Target, a bacterial TusA family sulfurtransferase: MRKTLDCTGLQCPLPVAKTSMALRRLEPGDELEVVCTDPGSLSDIPTLAEDLGHTVVSATDEGDRQVFVIRVAG

Starting nanobody, numbered sequentially along the chain: QVQLQESGGGLVQPGGSLRLSCAASGSIFSESTMGWYRQDPGKGRELVALIKPGGKTTYAGSVKGRFTISRDNAKNTVYLEMSSLKPEDTAVYYCNANYRPTPYRRILFWGQGTQVTVSS

Predicted starting complex, target first:
């Protein structure tokens, strides 16, 4: 299952905090798509995922937004 | 003012290896999370690898096991060792520094990019 978390318009540290909370509600094998507009999220979100032991499936800067896909570890 | 200078790109055959380097000027390197990103023409810039000041690393799933990021704080340089290269790894590779002077603030620096082409 994949769920989407909208962090557009949010600045540090809110995208990290919201992503951390969202990941706790998911089950192993679930994926969380996170959408951000704060450019620093491109580093912050993948770092959070690895610190929590999850997999960064992708992290992409599309210019006007950043899109992350994180898979929850089993 | 921090400047990042990438080097080591080039043309390599599939299955080959390449080492990218990124030298930073300025004093903030040792406090920064350093990273490599890559971009195909017309597409977004995607994460390849990150390395924290303390040495912990993060890899995108597509490169885990094939690429290794490392840093040499004495030389203010971050490296990307790429092995088992595939045509899909063809891209411009950018060095990034994420400097966090406080928990609530960060400043990003980007290099100019170096071309990696994997082609038979």
């Amino acid at each position: 299952m994949r769920k989407t978390l909208d962090c557009t318009g949010l600045q540090c540290p809110l995208p990290v905090a919201k992503t951390s909370m969202a990941l706790r509600r998911l089950e192993p094998g679930d994926e969380l798509e996170v959408v951000c507009t704060d450019p620093g999220s491109l580093s912050d979100i993948p770092t959070l995922a690895e610190d929590l032991g999850h997999t960064v499936v992708s992290a992409t800067d599309e210019g006007d937004r950043q899109v992350f896909v994180i898979r929850v570890a089993g | 003012q921090v400047q990042l200078q990438e080097s080591g790109g080039g043309l390599v055959q599939p299955g080959g290896s390449l080492r990218l380097s990124c030298a930073a000027s300025g004093s903030i390197f040792s406090e920064s999370t350093m990273g490599w990103y890559r971009q195909d023409p017309g597409k977004g810039r995607e994460l390849v690898a990150l390395i924290k000041p303390g040495g912990k690393t993060t890899y995108a799933g597509s490169v885990k096991g094939r690429f290794t990021i490392s840093r040499d704080n004495a030389k203010n340089t971050v490296y990307l060792e790429m092995s088992s290269l595939k045509p899909e790894d063809t891209a411009v590779y950018y060095c990034n520094a994420n400097y966090r002077p406080t928990p609530y603030r960060r400043i990003l620096f980007w290099g100019q990019g170096t071309q990696v082409t994997v082609s038979s």

All structures and effects described here came from computational prediction, not measurement, and real binding may differ.

## Variant 1: R106→Y

In the binder's CDR3, R106 formed salt bridges with target D38 and D44 and lay against G40. The swap R106→Y was predicted to be beneficial, and the variant became the baseline. Tyrosine hydrogen-bonded to D38 and the G40 backbone while covering D38, P39 and G40. This surface apparently needed no positive charge from position 106, despite its acidic residues.

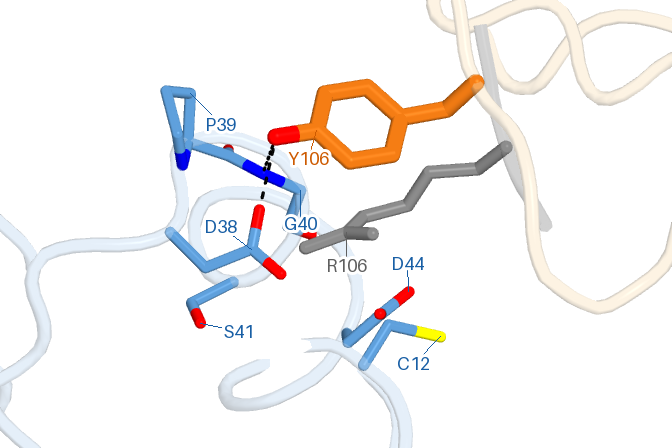
R106→Y near target D38, P39, G40 and D44, with the old side chain in gray, the new one in orange and target residues in blue. Only one of the repeated predictions is pictured each time, with dashes for its possible hydrogen bonds; the text goes by what most predictions agree on, which may be fewer bonds.

## Variant 2: L108→M

L108→M altered a CDR3 residue that rested on target P39. The predicted effect was neutral, so leucine stayed. Methionine kept the P39 contact and also reached target L42. Either nonpolar side chain seemed adequate against the proline ring, and the extra reach brought no evident gain.

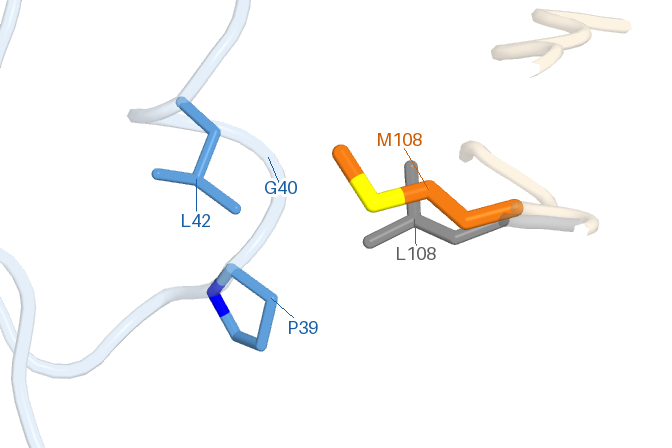
L108→M beside target P39, G40 and L42.

## Variant 3: T58→M

The CDR2 residue T58 packed against P46 and E50 on a target helix. With T58→M, computed binding went down, and threonine was retained. Methionine touched both residues and extended to V56 on a target strand. A long, flexible side chain may have fitted less well than a compact one, even though it touched more of the target.

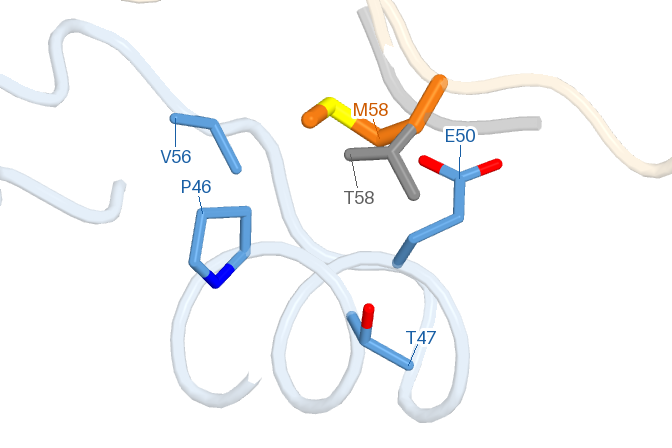
T58→M among target P46, T47, E50 and V56.

## Variant 4: R100→F

In the baseline, R100 of CDR3 formed a salt bridge with target D44. The swap R100→F was predicted to be deleterious and was dropped. Phenylalanine found no stable contact with the target, and the hydrogen bond from binder N98 to target S43 also disappeared. Removing the charged partner of D44 was the likely cost.

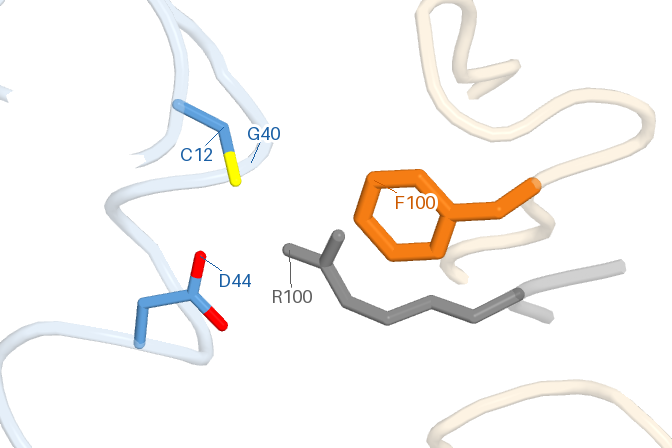
R100→F with target C12, G40 and D44.

## Variant 5: T57→V

T57→V replaced a hydroxyl with a methyl group at a CDR2 position that only grazed target E50. Computed binding was essentially unchanged, as was the baseline. Valine made the same marginal contact, suggesting that the hydroxyl had contributed little to recognition.

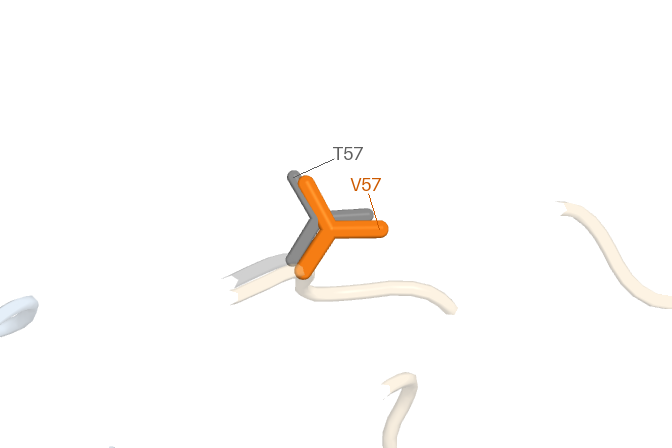
T57→V, with no target residue near enough to be drawn.

## Variant 6: Y106→E

Binder Y106 covered target D38, P39 and G40, with hydrogen bonds to D38 and the G40 backbone. Y106→E was predicted to be neutral, and tyrosine remained. Glutamate kept only the packing and hydrogen bond with G40. Elsewhere, binder N98 lost its bond to target S43, and binder Y104 came away from target P13. That these losses and an added negative charge were tolerated suggested that the tyrosine's ring contacts were dispensable.

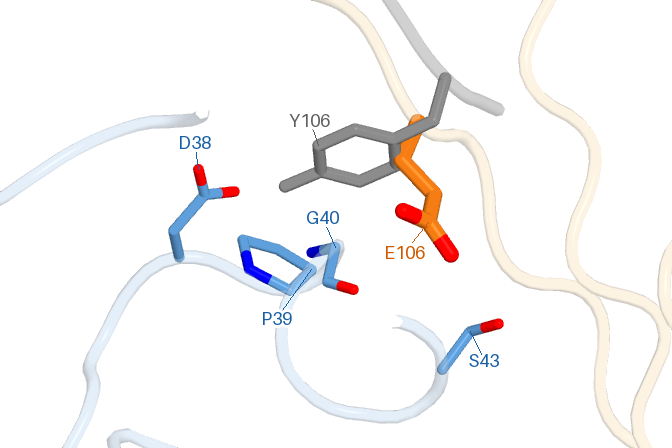
Y106→E near target D38, P39, G40 and S43.

## Variant 7: R100→W

The swap R100→W put a large aromatic ring in place of the binder's salt bridge to target D44. Computed binding fell, and arginine was kept. Unlike phenylalanine, tryptophan did find a surface, lying against target C12 and G40. Both aromatic swaps nevertheless removed the charge pair, and new packing apparently could not replace it.

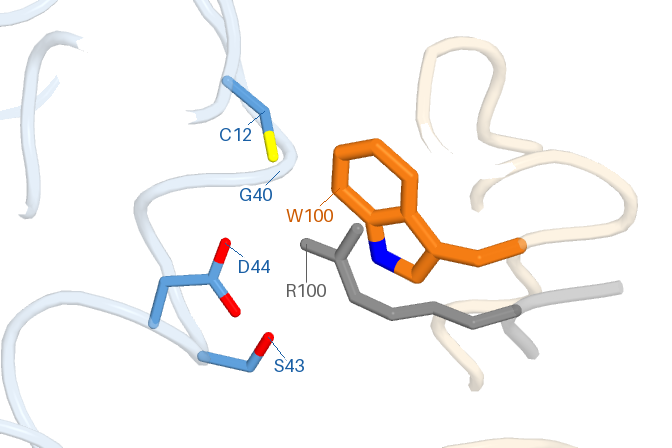
R100→W among target C12, G40, S43 and D44.

## Variant 8: Y104→I

Y104, in CDR3, leaned on P13 in a target loop. Y104→I proved neutral in the prediction and was not adopted. Isoleucine merely brushed target C12 and P13. Aromatic rings often pack favorably against proline, but this pairing seemed to add little.

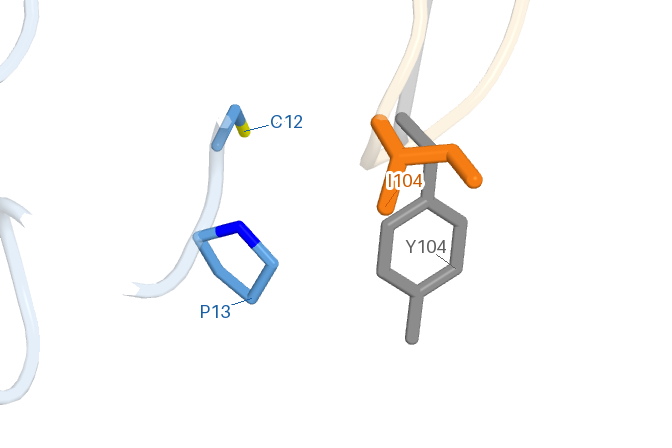
Y104→I beside target C12 and P13.

## Variant 9: T58→V

T58→V exchanged the binder threonine lying against target P46 and E50 for a nonpolar residue of nearly the same shape. Computed binding went up, and this variant became the baseline. Valine held the same two contacts, although binder N98 lost its hydrogen bond to target S43. A methyl group probably suited the proline ring and the aliphatic part of E50 better than a hydroxyl did, without the added length of methionine.

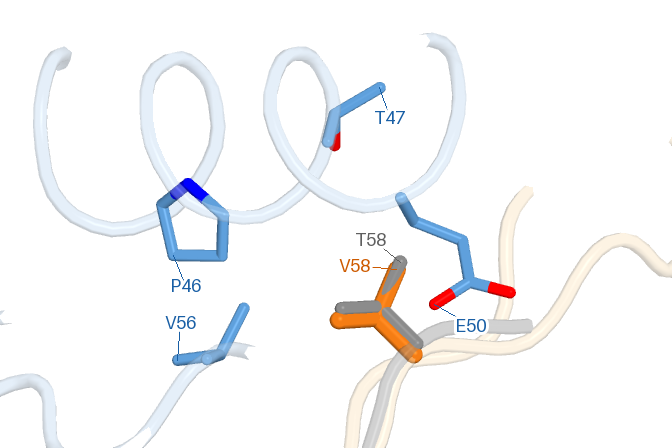
T58→V among target P46, T47, E50 and V56.

## Variant 10: Y104→N

The swap Y104→N placed a small amide where the binder's tyrosine had met target P13. No appreciable change in binding was predicted, and the baseline stood. Asparagine only skimmed target C12 and P13. A polar residue thus served about as well as a nonpolar one, as might be expected at the rim of an interface.

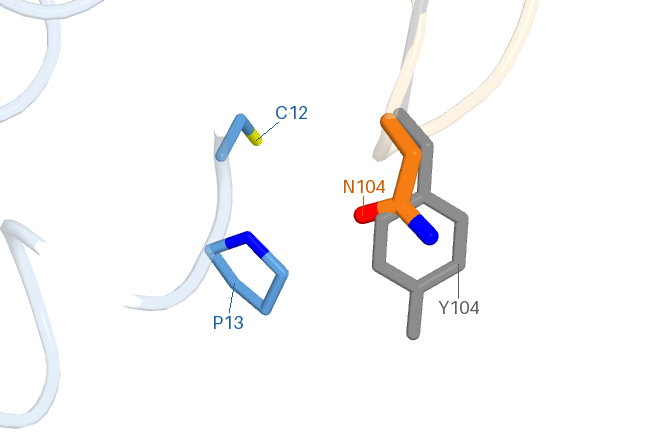
Y104→N next to target C12 and P13.

## Variant 11: L50→R

L50 of CDR2 sat in light contact with L42, S43, P46 and T47 along the target helix. L50→R was predicted to be strongly deleterious and was discarded. Arginine packed against and hydrogen-bonded to target S43, as did binder N98, while binder K52 gained a salt bridge to target D51. These added contacts did not account for the outcome. One possibility is that confining a long, charged side chain against an uncharged stretch of helix cost more than the new bonds repaid.

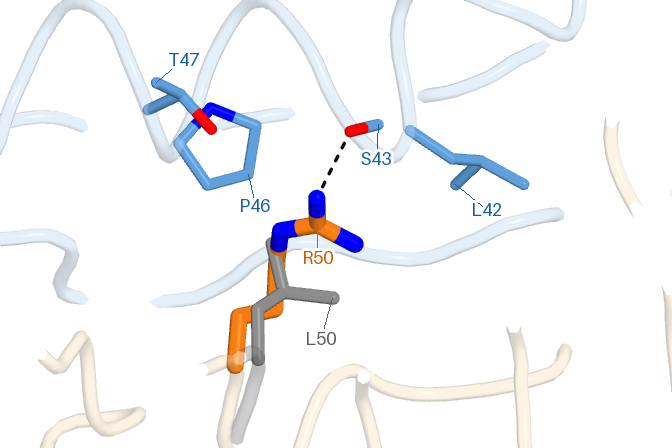
L50→R facing target L42, S43, P46 and T47.

## Variant 12: Y106→S

Y106→S removed the CDR3 ring that covered target D38, P39 and G40 and hydrogen-bonded to D38 and the G40 backbone. The swap was predicted to be beneficial and joined V58 in the baseline. Serine scarcely reached P39 and G40, but elsewhere binder K52 settled against target T47, and binder K64 formed a salt bridge with target E50.

A small residue may have let the nanobody sit better along the helix. That reading would also fit tyrosine and glutamate performing alike: the direct contacts of position 106 seemed to matter less than its influence on the rest of the interface.

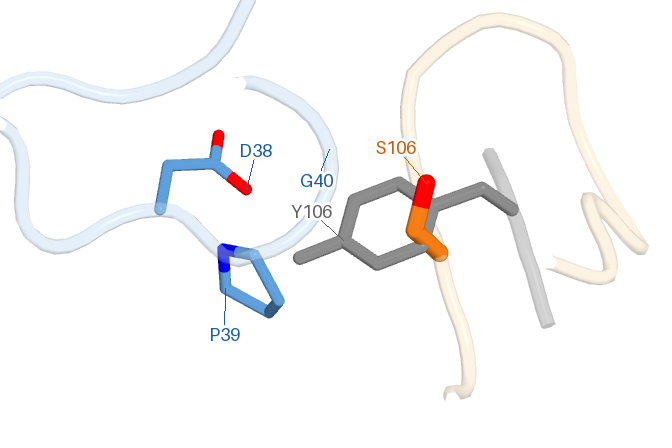
Y106→S near target D38, P39 and G40.

## Variant 13: T57→R

Binder T57 still made only glancing contact with target E50. The predicted effect of T57→R was neutral, leaving threonine in place. Arginine also just grazed E50 and formed no salt bridge. As with valine, the side chain probably lay too far out of the interface for its chemistry to count.

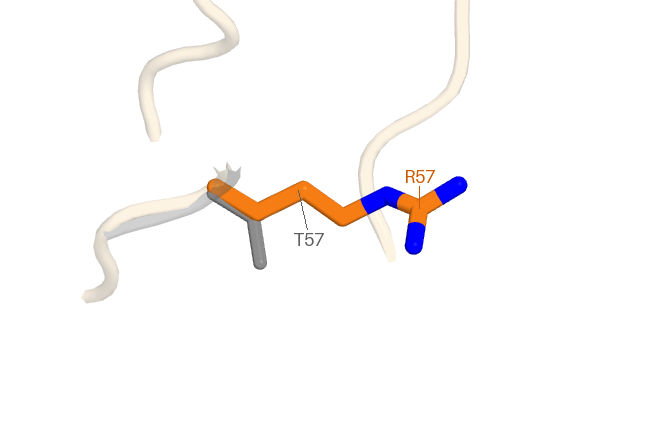
T57→R, with no target residue within drawing range.

## Variant 14: Y104→K

In this baseline, binder Y104 packed against both C12 and P13 of the target. After Y104→K, computed binding stayed about level, and tyrosine was retained. Lysine lightly touched target C12 and D38 without forming a salt bridge, while binder L108 gained contact with target L42. Position 104 appeared to tolerate a charge without profiting from it.

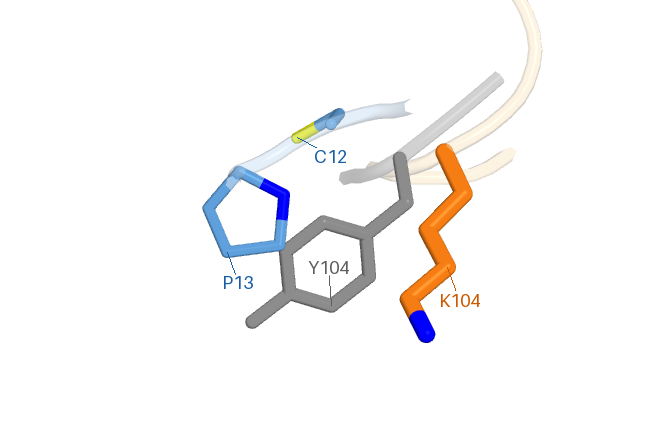
Y104→K beside target C12 and P13.

## Variant 15: V58→Q

The swap V58→Q introduced a longer, polar side chain where the binder's valine lay against target P46 and E50. Computed binding went down sharply, so valine stayed. Glutamine kept both contacts and added a hydrogen bond to the P46 backbone. However, binder K52 lost a hydrogen bond to target S43, and binder K64 lost its salt bridge to E50. Together with the methionine result, this suggested a tight site where extra length was poorly accommodated.

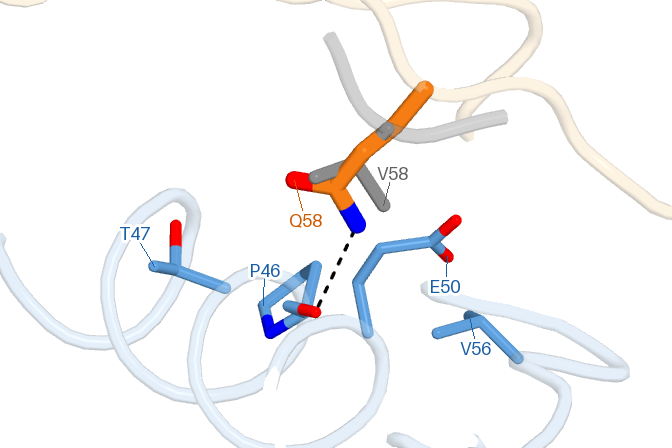
V58→Q among target P46, T47, E50 and V56.

## Variant 16: Y104→N

Y104→N was tried again, now with S106 in the binder and the tyrosine resting on target C12 and P13. It was once more predicted to be neutral and was not carried forward. Asparagine retained only a faint contact with C12, supporting the inference that packing on this loop contributed little.

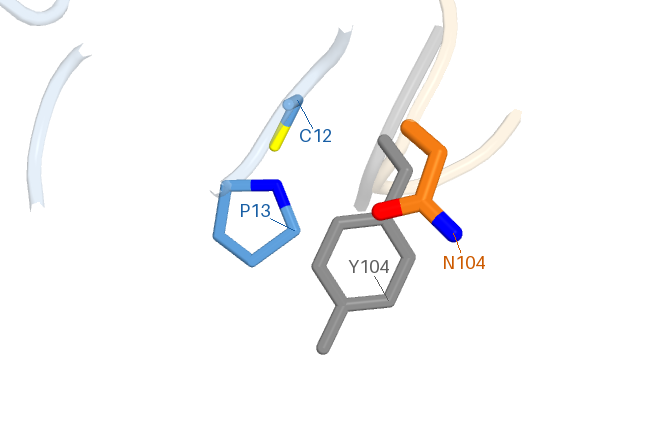
Y104→N in the S106 background, with target C12 and P13.

## The final design

The best design was variant 12, which differed from the start by T58→V and R106→S. Its predicted binding was much stronger than that of the starting nanobody, and its interface was modelled with confidence.

Final sequence: QVQLQESGGGLVQPGGSLRLSCAASGSIFSESTMGWYRQDPGKGRELVALIKPGGKTVYAGSVKGRFTISRDNAKNTVYLEMSSLKPEDTAVYYCNANYRPTPYRSILFWGQGTQVTVSS

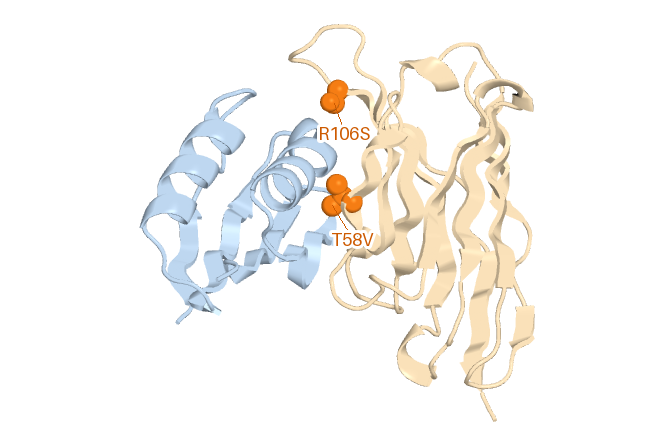
The whole final complex, with the target in pale blue, the binder in pale orange and the side chains that differ from the start as orange spheres.

The predictions favored a binder that fitted closely along the target helix bearing S43, D44, P46, T47, E50 and D51. Binder L47, L50 and V58 gathered around P46. Position 58 did best with a short, branched, nonpolar side chain, and leucine was much preferred to arginine at position 50. Binder R100 supplied the positive partner for D44, which neither aromatic residue could replace.

Other modelled contacts were never tested by a swap. Binder K56 and K64 paired with target D51 and E50, and binder K52 engaged target S43 and T47. The framework residues R45, L47 and G61 made backbone hydrogen bonds to target D61, A59 and V56, respectively, and binder W110 rested on D61.

In CDR3, the predictions favored a small serine at position 106 and accepted either leucine or methionine at 108, against target P39. Positions 57 and 104 tolerated every residue tried. The changes to avoid were lengthening position 58, placing a bulky charge at 50 and giving up the salt bridge at 100, even when the replacement offered new contacts.